Scientist: A tyrosine stands out in the Cys-Pro-Tyr-Cys motif of our target, a glutaredoxin domain-containing protein from leotiomyceta.

The target sequence is: MGSSLSTPKNDPQVEAHIQRLVAENPVIAFTKVTCPYCASTKLILKQKRVQHVCIDVDITSGGSALHHTLKQMTGQRTVPCIFINGQRIGGNSELRALKKSGELDKMLESVPRTADHVG

The starting minibinder is: MKERLYRKFSKKFRKNGISEDEILKLIDVMAEQAKKDPDFADFLENIDDKELFLIMYELYRRLLQ

Colleague: All structures and binding changes here come from computation, not experiment. Each variant is compared with the parent, the best design so far.

Scientist: The starting binder has no reliable placement, so its contacts are unknown. Would you expect mutating its loop residue Ile47 to Asn to destabilise the complex?

Colleague: Yes, the complex is predicted to be less stable. The placement stays uncertain, so no contact explains why.

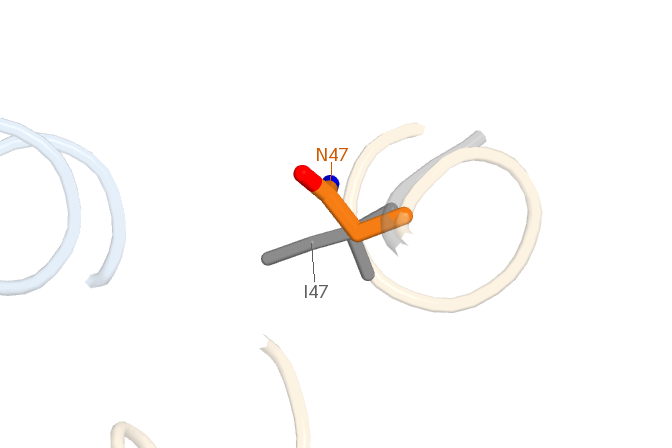
Ile47 to Asn, with the old binder overlaid on the new pose, the old side chain gray and the new orange; target residues, blue elsewhere, are too distant to draw. These views use one predicted model apiece and draw its polar contacts as dashes; only those that persist from model to model count as bonds in the text.

Scientist: Rate Leu59 to Phe in binder helix 4, also without known contacts: helps, hurts, or neutral?

Colleague: It hurts predicted binding. Again the binder finds no dependable position, leaving the cause open.

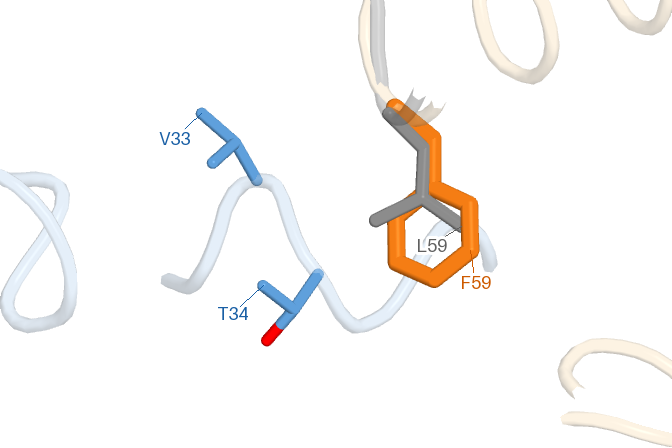
Leu59 to Phe near target Val33 and Thr34, with the old binder overlaid on the new pose.

Scientist: If we mutate Asp39 to Arg in helix 3, whose partners are equally uncertain, should the binder improve?

Colleague: Yes, improvement is expected, and this becomes the parent. The binder now settles into place, with a backbone hydrogen bond between its Arg39 and target Tyr37. That bond may help position it, though the charge reversal could also matter.

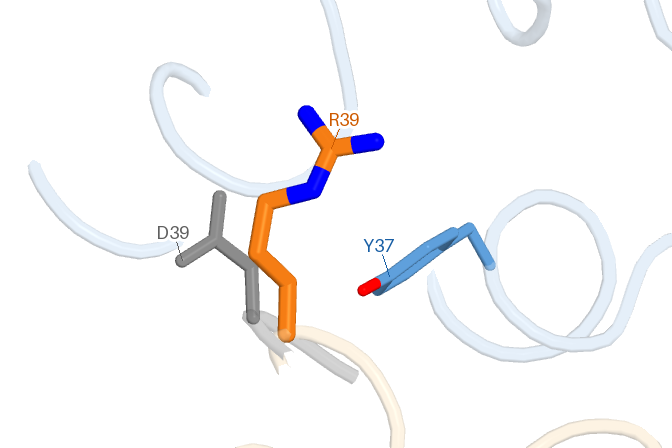
Asp39 to Arg beside target Tyr37.

Scientist: Ile55 in helix 4 rests against target Ala39, Ser40 and Leu43. Is Ile55 to Ala likely to hurt the interaction?

Colleague: Yes, the predicted loss is large, and the binder's placement becomes unreliable. Alanine is probably too small to cover that face of the target helix.

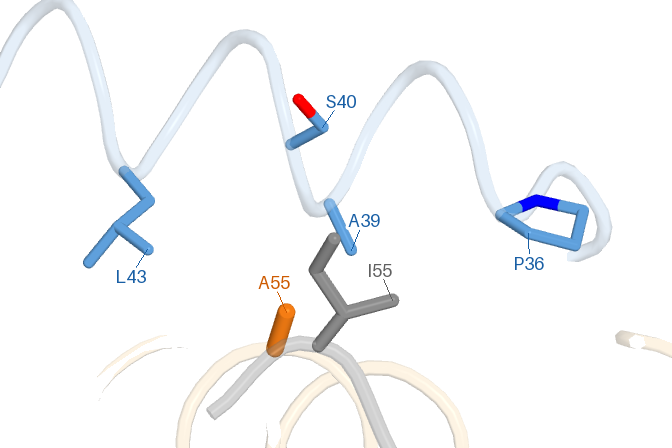
Ile55 to Ala with target Pro36, Ala39, Ser40 and Leu43.

Scientist: Glu51 in helix 4 forms a salt bridge with target Arg96. Would Glu51 to Gln destabilise the complex?

Colleague: Yes, lower stability is predicted. Glutamine only grazes target Leu43 and Gln47. It is similar in size but neutral, which points to the lost charge pairing.

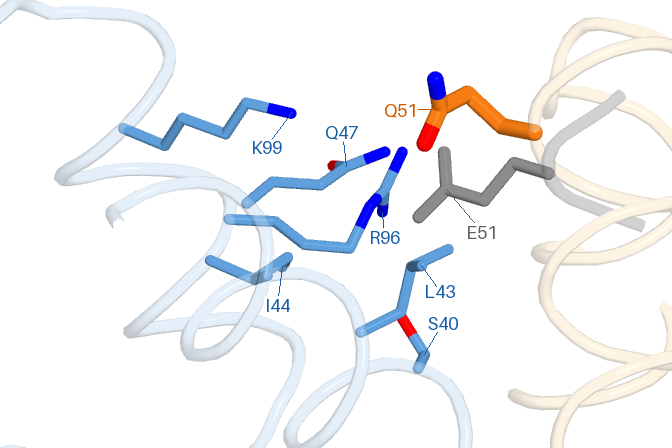
Glu51 to Gln with target Leu43, Gln47 and Arg96.

Scientist: Val29 in helix 2 has no consistent contact with the target. How do you rate Val29 to Ile?

Colleague: It helps in the prediction and is carried forward. Ile29 reaches target Pro36, although binder Arg39 loses its bond to Tyr37. The extra carbon plausibly closes a gap to the nonpolar proline ring.

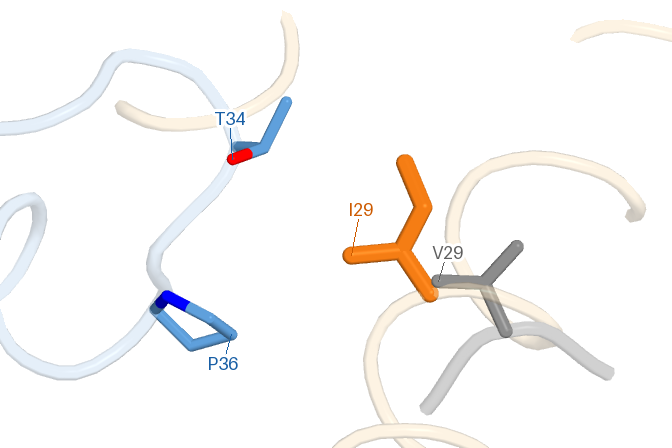
Val29 to Ile near target Thr34 and Pro36.

Scientist: Its neighbour Met30 lies against target Pro36. Should we expect Met30 to Arg to improve the binder?

Colleague: No, expect a steep decline. Arginine still meets Pro36, but the binder shifts. Its Phe43 gains target Pro36 and Ser40, and its Asn46 gains a backbone hydrogen bond with Arg96. Meanwhile binder Gln33, Ile55 and Glu58 lose Pro36, Ser40 and Lys42, respectively. A charge may fit poorly at this nonpolar spot.

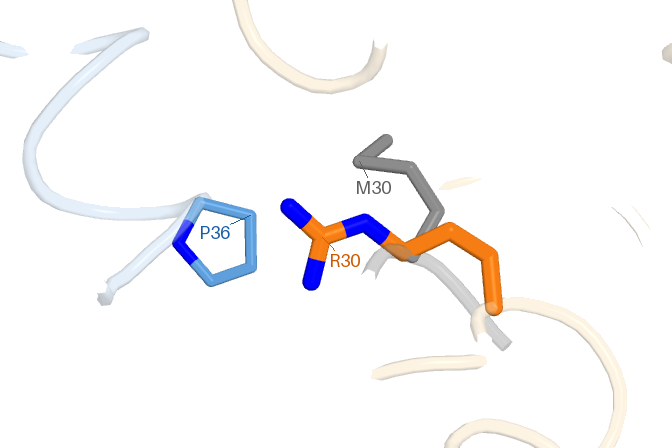
Met30 to Arg beside target Pro36.

Scientist: At that same contact with Pro36, is Met30 to Val likely to hurt?

Colleague: Yes, predicted binding falls sharply. Valine makes no lasting target contact, though binder Arg39 regains its Tyr37 bond and Leu63 meets target Thr34. Together, the two variants suggest this position needs both reach and nonpolar character.

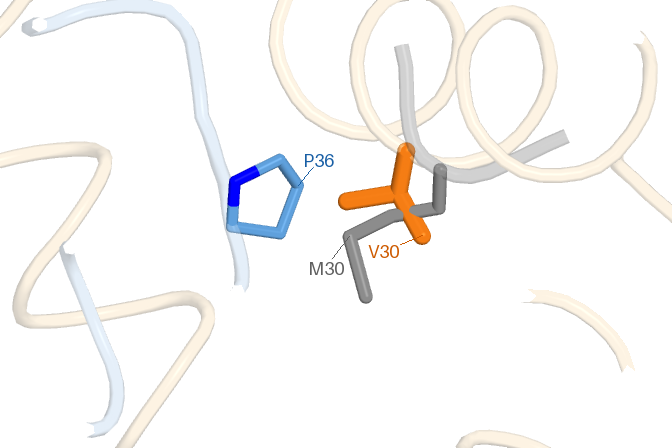
Met30 to Val with target Pro36.

Scientist: Binder Leu59 now touches target Ala39. Would you expect Leu59 to His to destabilise the complex?

Colleague: Yes, severely, according to the prediction. Histidine touches more of the target: Thr34, Cys35, Pro36 and Ala39. Binder Arg62 also gains Lys42, but Phe40 loses its backbone hydrogen bond with target Tyr37, Leu54 leaves Leu43, and Glu58 leaves Ala39. Burying a polar ring and disturbing those contacts probably outweighs the gains.

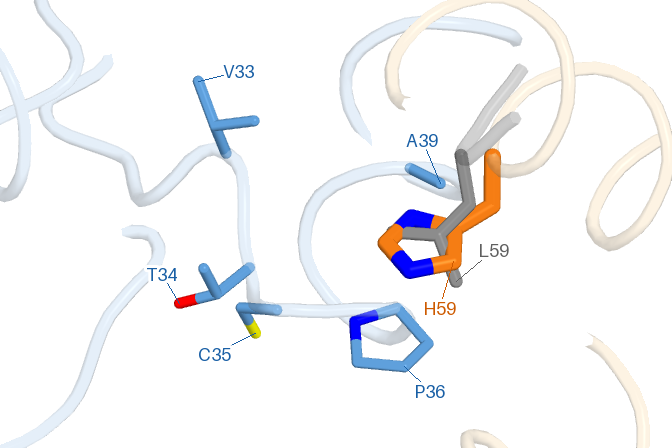
Leu59 to His among target Val33, Thr34, Cys35, Pro36 and Ala39.

Scientist: Leu54 in helix 4 leans on target Leu43. Does Leu54 to Phe help, hurt, or change nothing?

Colleague: It hurts modelled binding badly. The ring keeps Leu43, but target Lys46 loses its salt bridge with binder Glu58 and is no longer near Arg61. The added bulk may push this stretch of helix away.

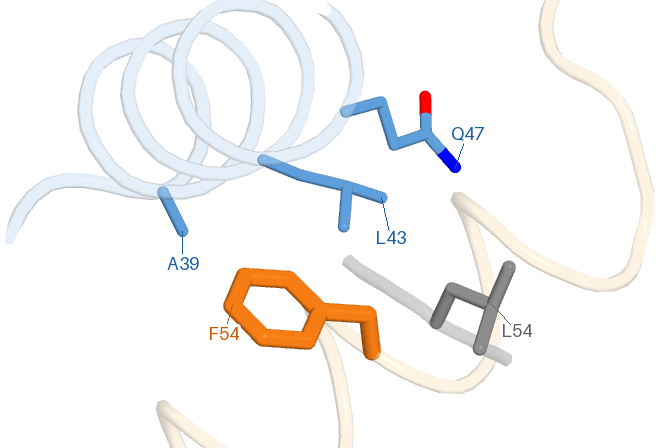
Leu54 to Phe with target Ala39, Leu43 and Gln47.

Scientist: Asp37, in a binder loop, just brushes target Tyr37. If we introduce Asp37 to Arg, should the binder improve?

Colleague: No, expect a large decline. Arginine finds no steady partner, and while binder Ile55 gains target Pro36, Glu58 loses Lys42. These small changes don't readily explain so large a drop.

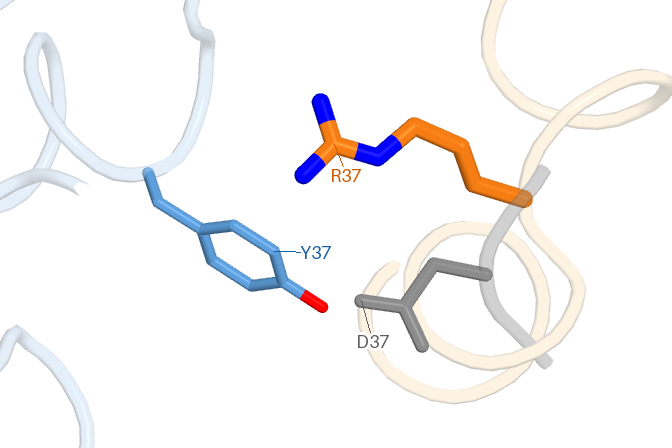
Asp37 to Arg near target Tyr37.

Scientist: Gln33 in helix 2 sits against target Pro36. Is Gln33 to Phe likely to hurt the interaction?

Colleague: No, it is predicted to help greatly, and it joins the parent. Phe33 covers target Cys35, Pro36 and Tyr37. Binder Asp37 now rests on Tyr37 and hydrogen bonds to it, and Ile55 gains Pro36, though Phe40 loses its backbone bond with Tyr37 and Glu58 loses Lys42. A flat, nonpolar ring seems to suit the motif's proline and tyrosine.

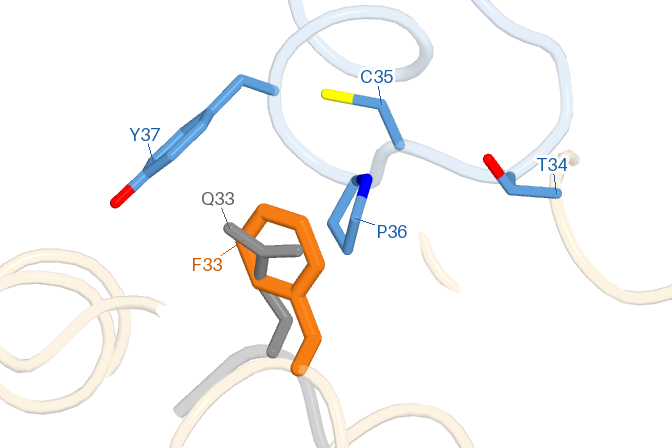
Gln33 to Phe with target Thr34, Cys35, Pro36 and Tyr37.

Scientist: Phe43 in helix 3 contacts target Tyr37 and Arg96. Would Phe43 to Met destabilise the complex?

Colleague: Yes, the modelled complex is much less stable. Methionine keeps only Arg96. Binder Phe40 recovers its backbone bond, but Phe33, Ile55 and Leu59 lose target Tyr37, Pro36 and Ala39, respectively. The rigid ring probably supports the surrounding packing better than a flexible chain.

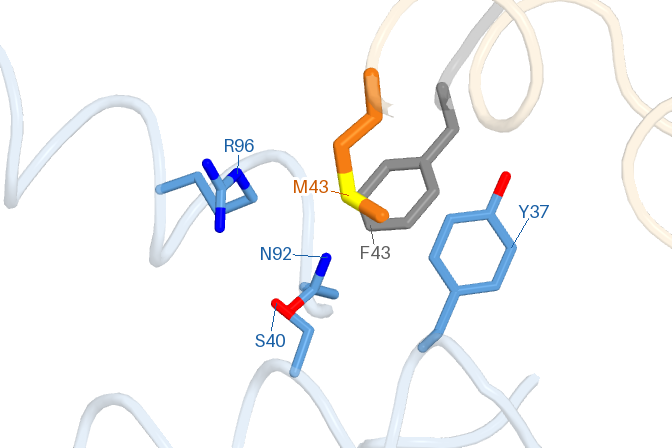
Phe43 to Met with target Tyr37, Ser40, Asn92 and Arg96.

Scientist: Binder Phe33 spans target Cys35, Pro36 and Tyr37. How do you rate Phe33 to His?

Colleague: It hurts predicted binding a great deal. Histidine holds only Pro36. Binder Asp37 loses both interactions with Tyr37 and Ile55 loses Pro36, while Phe40's backbone bond returns. The smaller, polar ring apparently cannot cover the patch.

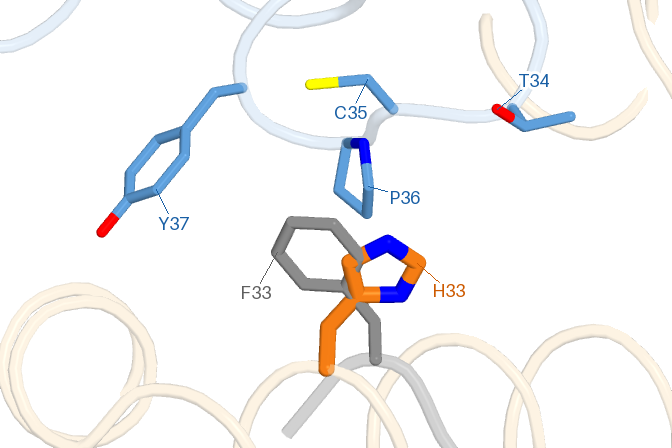
Phe33 to His with target Thr34, Cys35, Pro36 and Tyr37.

Scientist: Arg61 in helix 4 lies near target Lys46, another positive charge. Should Arg61 to Lys improve the binder?

Colleague: No, expect a decline. Lysine leaves the same charge beside Lys46, so any repulsion presumably remains. The contacts don't show why arginine does better.

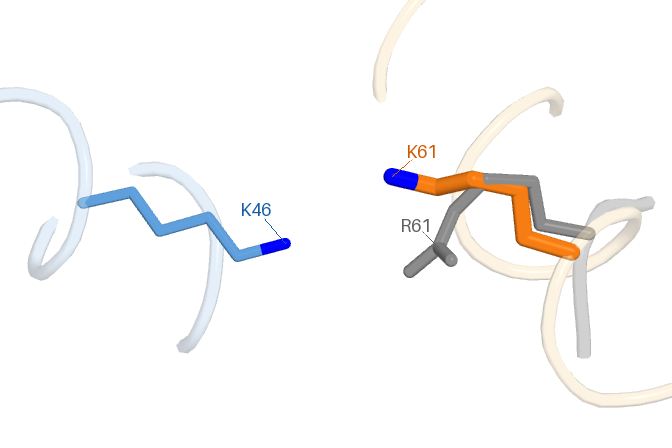
Arg61 to Lys beside target Lys46.

Scientist: Back at the binder's ring over Cys35, Pro36 and Tyr37, is Phe33 to Tyr likely to hurt?

Colleague: Yes, a large loss is predicted. Tyrosine keeps target Cys35 and Pro36 but misses Tyr37. Binder Asp37 stops packing against Tyr37 and Ile55 leaves Pro36, though Phe40 regains its backbone bond. Since glutamine and histidine also trail phenylalanine, polar groups seem poorly accommodated here.

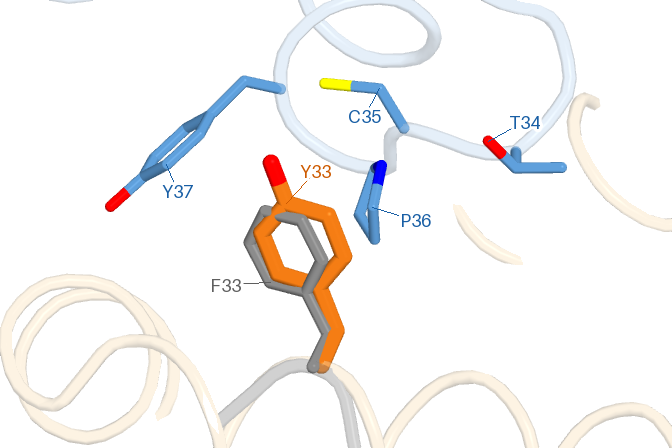
Phe33 to Tyr with target Thr34, Cys35, Pro36 and Tyr37.

Scientist: Where binder Phe43 meets target Tyr37 and Arg96, would you expect Phe43 to His to destabilise the complex?

Colleague: Yes, strong destabilisation is predicted, and the binder can no longer be placed reliably. Taken with methionine, this suggests the position needs a side chain that is both aromatic and nonpolar.

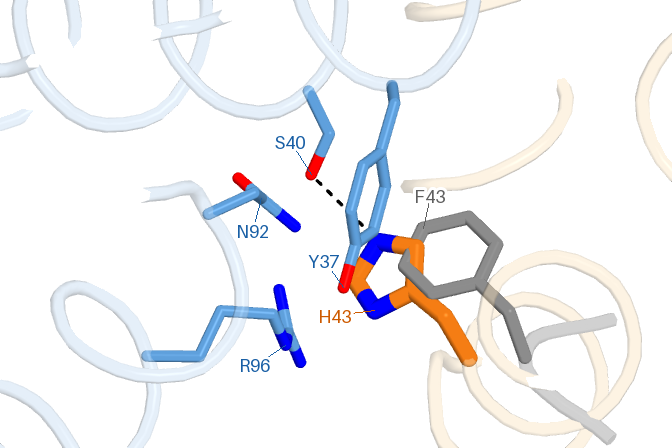
Phe43 to His with target Tyr37, Ser40, Asn92 and Arg96.

Scientist: Which design comes out best overall?

Colleague: The one combining Val29 to Ile, Gln33 to Phe and Asp39 to Arg. It is predicted to bind far better than the start, with a confidently modelled interface.

Its sequence is: MKERLYRKFSKKFRKNGISEDEILKLIDIMAEFAKKDPRFADFLENIDDKELFLIMYELYRRLLQ

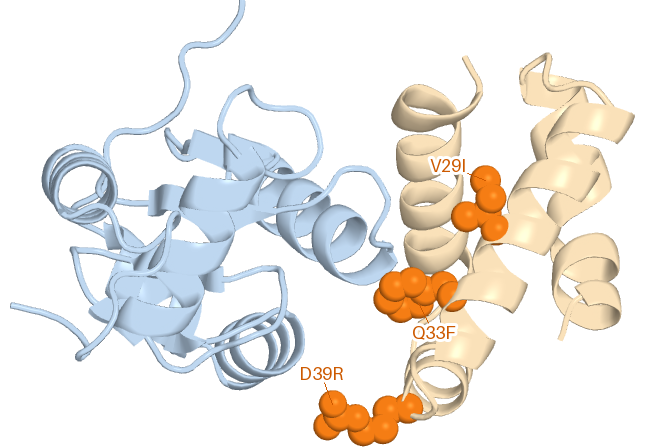
The final complex, with the target pale blue, the binder pale orange and the side chains that differ from the start as orange spheres.

Scientist: What does this target want from a binder?

Colleague: The predictions favour nonpolar rings around target Pro36 and Tyr37, supplied by binder Phe33, Phe40 and Phe43, with Asp37 hydrogen bonding to the tyrosine. Nearby, they prefer isoleucine at binder position 29 and methionine at 30.

Along helix 4, they favour aliphatic Leu54, Ile55 and Leu59 over the target surface from Pro36 to Leu43. Salt bridges flank that patch, from binder Glu51, Glu58 and Arg62 to target Arg96, Lys46 and Asp56, respectively, while binder Leu63 covers Val33 and Thr34. No variant tests Phe40, Glu58, Arg62 or Leu63 directly.

They disfavour polar side chains at binder positions 30, 33, 43 and 59, shortening 30 or 55, enlarging 54, removing the ring at 43, neutralising 51, reversing the charge at 37, and lysine at 61. Extra contacts alone are not enough: the predictions favour side chains that fit their own patch while preserving the packing around it.